Engineer: A tryptophan sits on a loop at this binding site. The target is an IrrE N-terminal-like domain-containing protein from Companilactobacillus.

Target sequence: MSDVTTYLLNYALDNHIGFELLNGIDSDWPSLAIPERNMMFINTNWYKQEELPMVVAHEIGHMLNGDSCYMYDKSGVGKINAESAANKVAIDLLLQYCKDYDIHFNSYIMFLQQFCIPLRYEYIAKRKMVVM

Starting nanobody, numbered sequentially rather than by an antibody scheme: QVQLVESGGGLVQAGGSLRLSCAASGALSSLGAVTWFRQAPGKEREFVAAVFGSGSITTYLPSVKGRFTISRDNAKNTVYLQMSSLKPEDTAVYYCGGFEKGGSFDGGRKEYWGQGTQVTVSS

Analyst: That tryptophan is the target's W29. Every structure and effect here is a computed prediction, not a measurement.

Engineer: The binder's K101, in CDR3, lies against target D28 and W29. Judge K101I: does predicted binding drop?

Analyst: No, it climbs, and this mutant becomes the parent, the design we build on. I101 touches the same pair, so the spot probably rewards nonpolar contact more than charge.

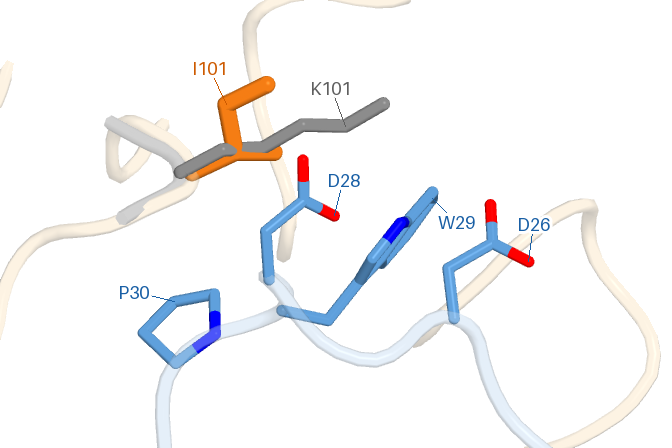
K101I beside target D28 and W29, with the old side chain gray, the new one orange and target residues blue. These views use one predicted model apiece and draw its polar contacts as dashes; a bond that most other predictions lack is treated as absent in the text.

Engineer: In CDR3, G103 grazes target P30 and W46, while R109 bonds to target E59 and the S31 backbone. Briefly: G103R with R109K, and binding?

Analyst: Predicted to improve, so both carry forward. The pose shifts, and R103 rests on target Y47 with a backbone hydrogen bond. K109 keeps both bonds and adds a backbone bond to target K79. Either replacement could be responsible.

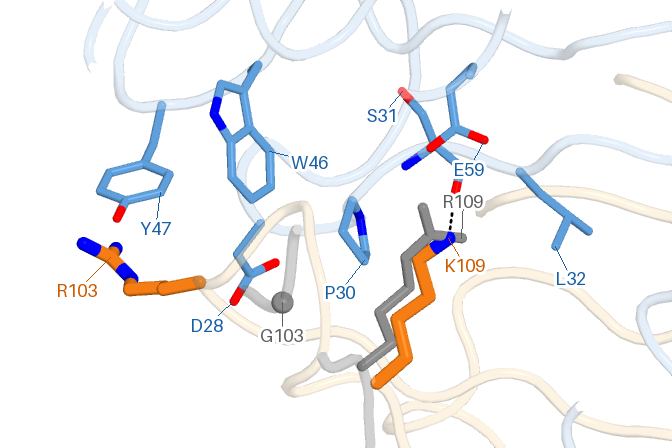
G103R and R109K with target S31, Y47 and E59.

Engineer: The binder's G102 pairs backbone to backbone with target D28, and R103 leans on target Y47. Estimate the effect of G102N with R103Y.

Analyst: Likely a large loss of binding. Y103 meets target P30 and H58 instead, and N102 has no stable contact. Glycine may allow the bend needed to reach D28, though this pair cannot establish that.

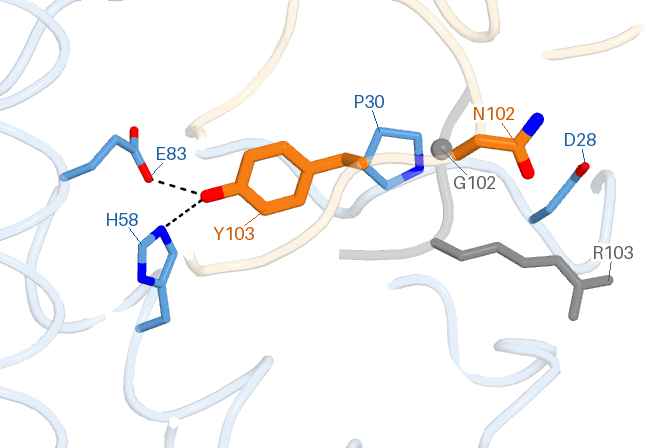
G102N and R103Y near target D28, P30 and H58, with the parent overlaid on the new pose.

Engineer: F105 in CDR3 nestles against the target's helical E51, M54, V55 and H58, plus P118. Judge F105M: does binding fall?

Analyst: Yes, it is predicted to fall. M105 retains M54, V55 and H58 but loses E51 and P118. In this pose, methionine seems to cover less than the ring does.

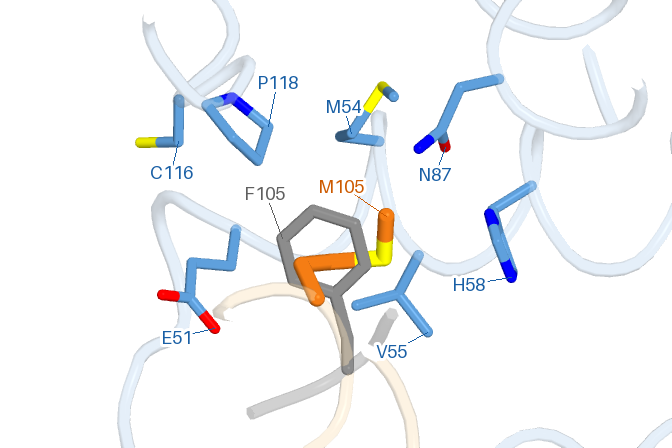
F105M among target E51, M54, V55, H58 and P118.

Engineer: The parent still has F105 on that patch, and its G107 skims target E83. Briefly: F105M with G107E?

Analyst: Modelled binding improves, making this the parent. The pose shifts, and M105 regains target E51, adding a backbone hydrogen bond. Since F105M alone does worse, G107E makes the difference in this pairing. E107 only brushes target Y47 and R120, so it may act through loop shape.

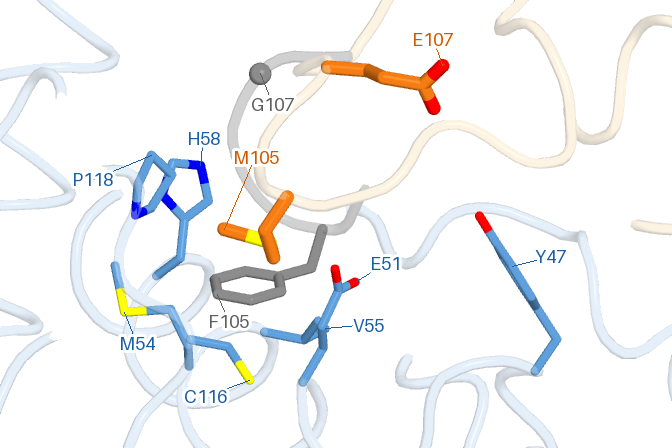
F105M and G107E near target Y47, E51 and M54, with the parent overlaid on the new pose.

Engineer: E100 in CDR3 hardly reaches target P30. Estimate whether E100D improves, impairs or maintains binding.

Analyst: Likely impairs it severely. D100 has the same charge and the same faint contact, so the interface offers no explanation.

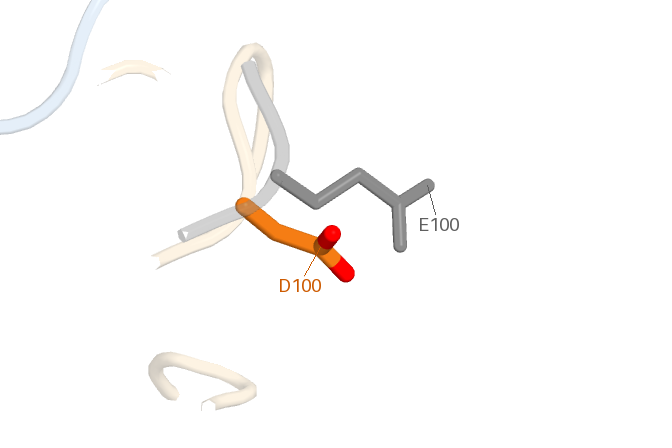
E100D, with no target residue close enough to draw.

Engineer: Judge E100Q, at that same position on the fringe of target P30: does binding drop?

Analyst: Yes, steeply in the prediction. Q100 still grazes P30, but the binder's G102 loses its bonds to target D28 and Y47, and M105 its bond to target E51. Glutamate's length and charge may both be needed to support CDR3.

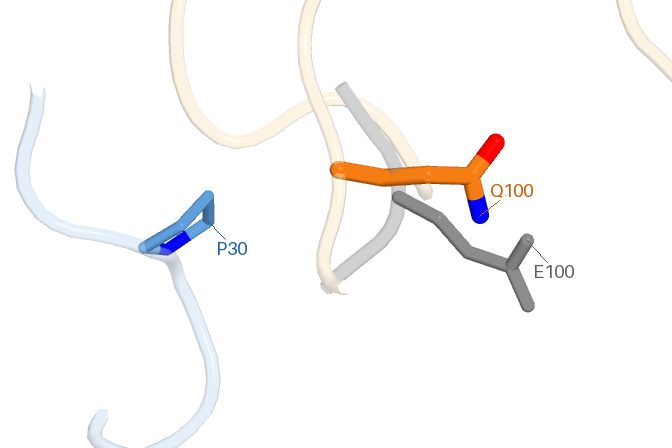
E100Q beside target P30.

Engineer: F52 in CDR2 sits against target W29, L32 and F41, and S104 in CDR3 against target K48. Briefly: F52W with S104N?

Analyst: Much weaker predicted binding. W52 keeps its partners, while N104 moves to target P30, S31, W46 and V55. The binder's M105 loses target H58 and the E51 bond. CDR3 may be displaced, but neither replacement is isolated.

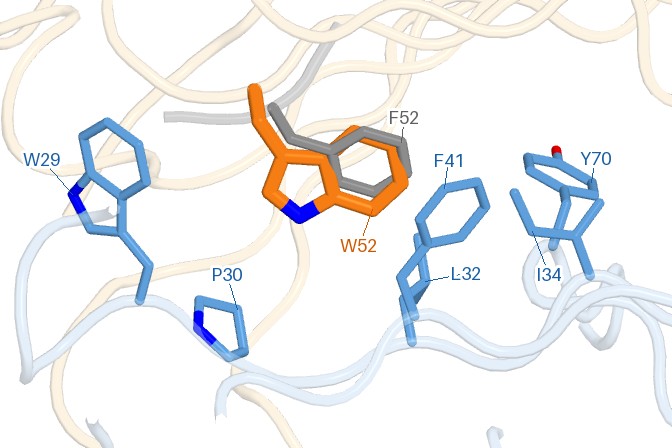
F52W with target W29, L32 and F41.

Engineer: The binder's R103 now just brushes target W46 and Y47, and D106 makes a backbone hydrogen bond with target R120. Estimate R103V with D106N.

Analyst: Likely impairs binding. Those contacts survive, leaving the cause unclear. Two charges disappear, including one near R120, so electrostatics may contribute.

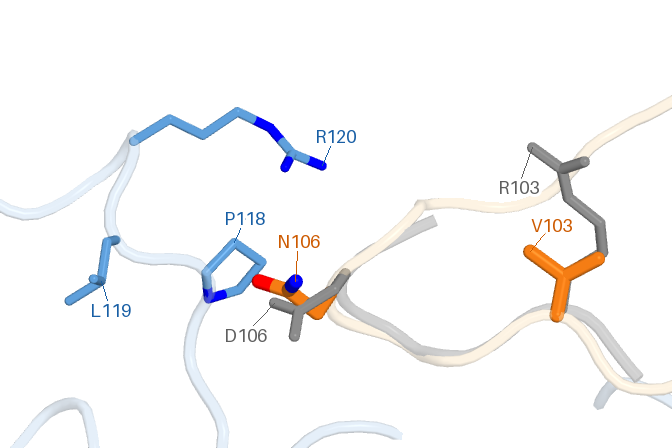
R103V and D106N, with target P118, L119 and R120.

Engineer: T35 in CDR1 has no lasting contact with the target. Judge T35V: does binding decline?

Analyst: No, the prediction holds about steady, and the parent stays. V35 is similar in size and only skims target L32, probably too lightly to matter.

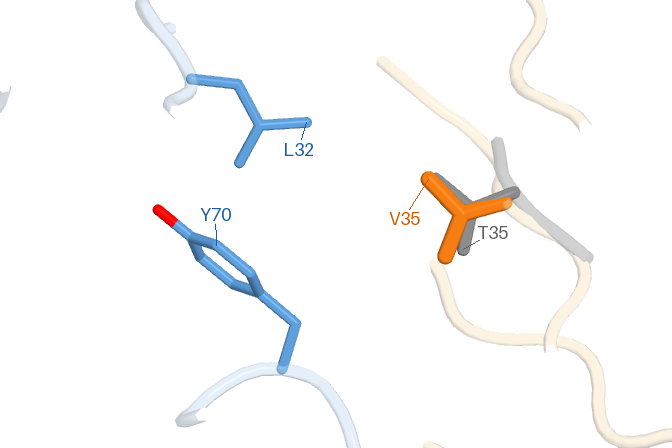
T35V near target L32 and Y70.

Engineer: G32 in CDR1 hydrogen-bonds through its backbone to target W29, and I101 rests on target D28. Briefly: G32K with I101V?

Analyst: Predicted binding is far worse, with no reliable pose to inspect. Lysine might crowd the W29 loop, or valine might fall short of D28.

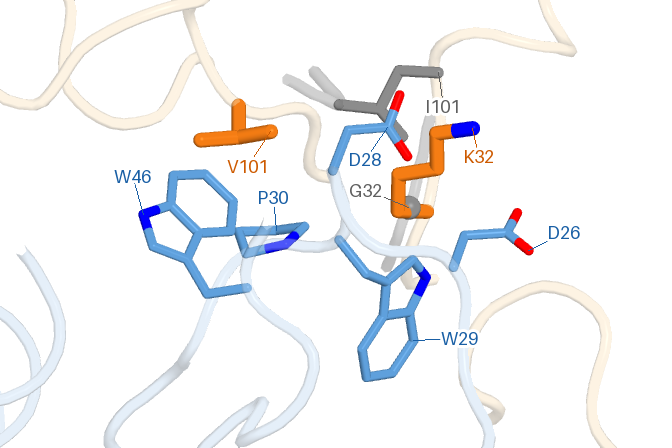
G32K and I101V by target D28, W29 and P30.

Engineer: The binder's E100 grazes target P30, and E107 grazes target Y47 and R120. Estimate E100N with E107I.

Analyst: Likely a major impairment. N100 still skims P30, I107 meets target E83, and M105 loses its bond to target E51. The other replacements at 100 suggest E100N could be enough, though E107I may add to the loss.

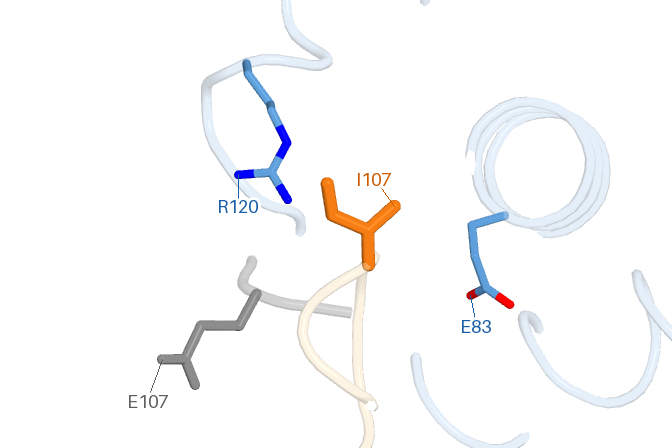
E107I near target E83 and R120, with the parent overlaid on the new pose.

Engineer: The binder's F52 covers target W29, L32 and F41, while K109 bonds to target S31, E59 and K79. Judge F52S with K109R: does binding drop?

Analyst: Yes, the predicted drop is large, and the pose is uncertain. Earlier designs accommodate R109, so suspicion falls on serine, which is small and polar for that hydrophobic patch.

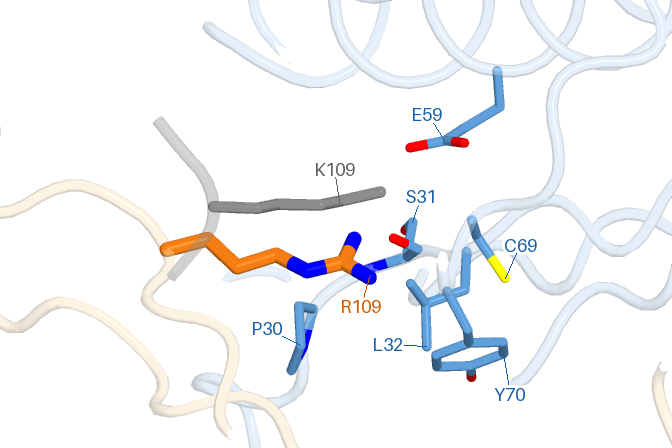
K109R near target S31 and E59, with the mutant overlaid on the parent's pose.

Engineer: Also in CDR2, A50 lightly touches target I34, near F52 on its hydrophobic patch. Briefly: A50G with F52T?

Analyst: Far poorer modelled binding, again without a trustworthy pose. Both mutants that shrink F52 fail to settle, suggesting the ring matters, although each carries a second replacement.

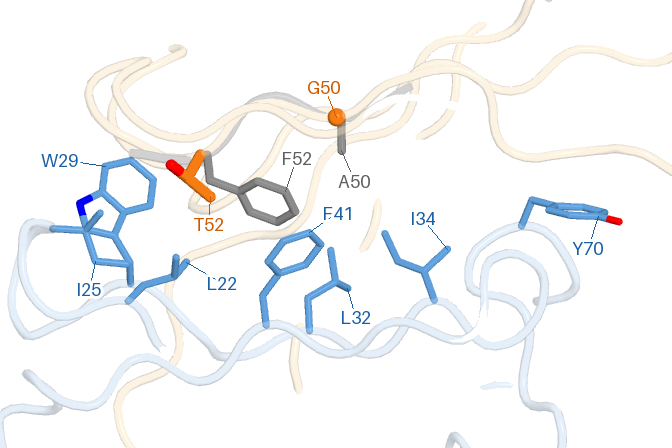
A50G and F52T with target W29, L32, I34 and F41.

Engineer: The binder's D106 has its backbone bond to target R120, and E107 skims target Y47 and R120. Estimate D106Y with E107D.

Analyst: Likely impairs binding. Y106 gains target M54, P118, Y121 and a bond to the C116 backbone, and D107 forms a salt bridge with R120. But the pose shifts, separating binder F47 from target E36 and F52 from target L32, and breaking the bond from binder T59 to target R37. Those losses may outweigh the gains.

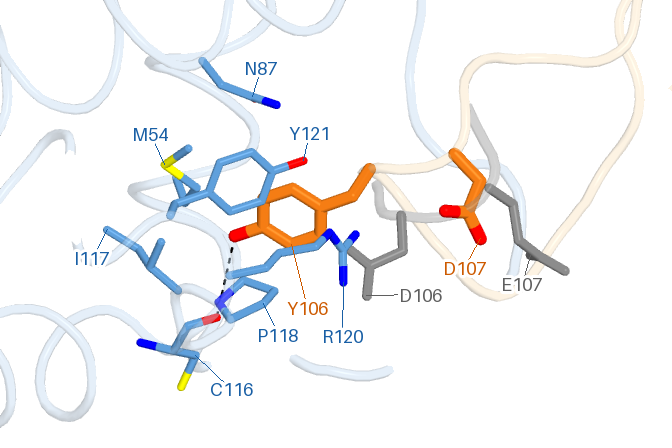
D106Y and E107D near target M54, P118, R120 and Y121, with the parent overlaid on the new pose.

Engineer: Which design comes out best?

Analyst: The one carrying K101I, G103R, F105M, G107E and R109K. It has a confidently modelled interface and far better predicted binding than the start.

Final sequence: QVQLVESGGGLVQAGGSLRLSCAASGALSSLGAVTWFRQAPGKEREFVAAVFGSGSITTYLPSVKGRFTISRDNAKNTVYLQMSSLKPEDTAVYYCGGFEIGRSMDEGKKEYWGQGTQVTVSS

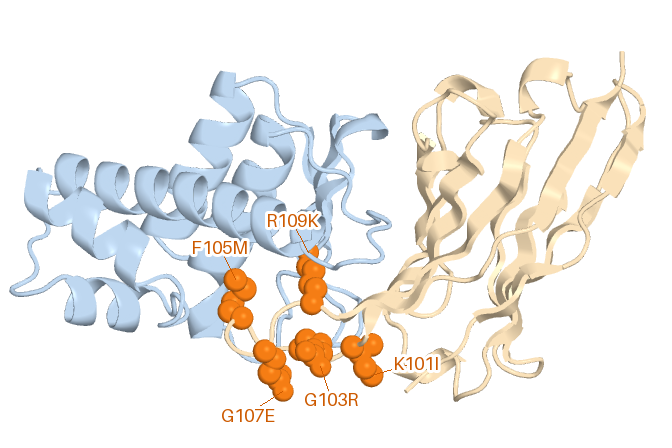
The final complex, with the target pale blue, the binder pale orange and side chains that differ from the start as orange spheres.

Engineer: What does this target want from a binder?

Analyst: The predictions favor phenylalanine at binder position 52 against target W29, L32 and F41, and isoleucine over lysine at 101. Glycines at 32 and 102 offer backbone bonds to the target's D28–W29 loop. Methionine at 105 suits the helical patch when paired with E107, and a positive side chain at 109 meets target E59. Binder F37, R45, F47, F99 and W113 cover target L32, I34, C69, Y70 and Y72 between them, though no mutant probes those binder positions.

They also favor keeping E100, despite its slight contact. Avoid shrinking F52 or enlarging those glycines, a caution that rests on paired replacements, and be wary of new CDR3 contacts that cost existing ones elsewhere.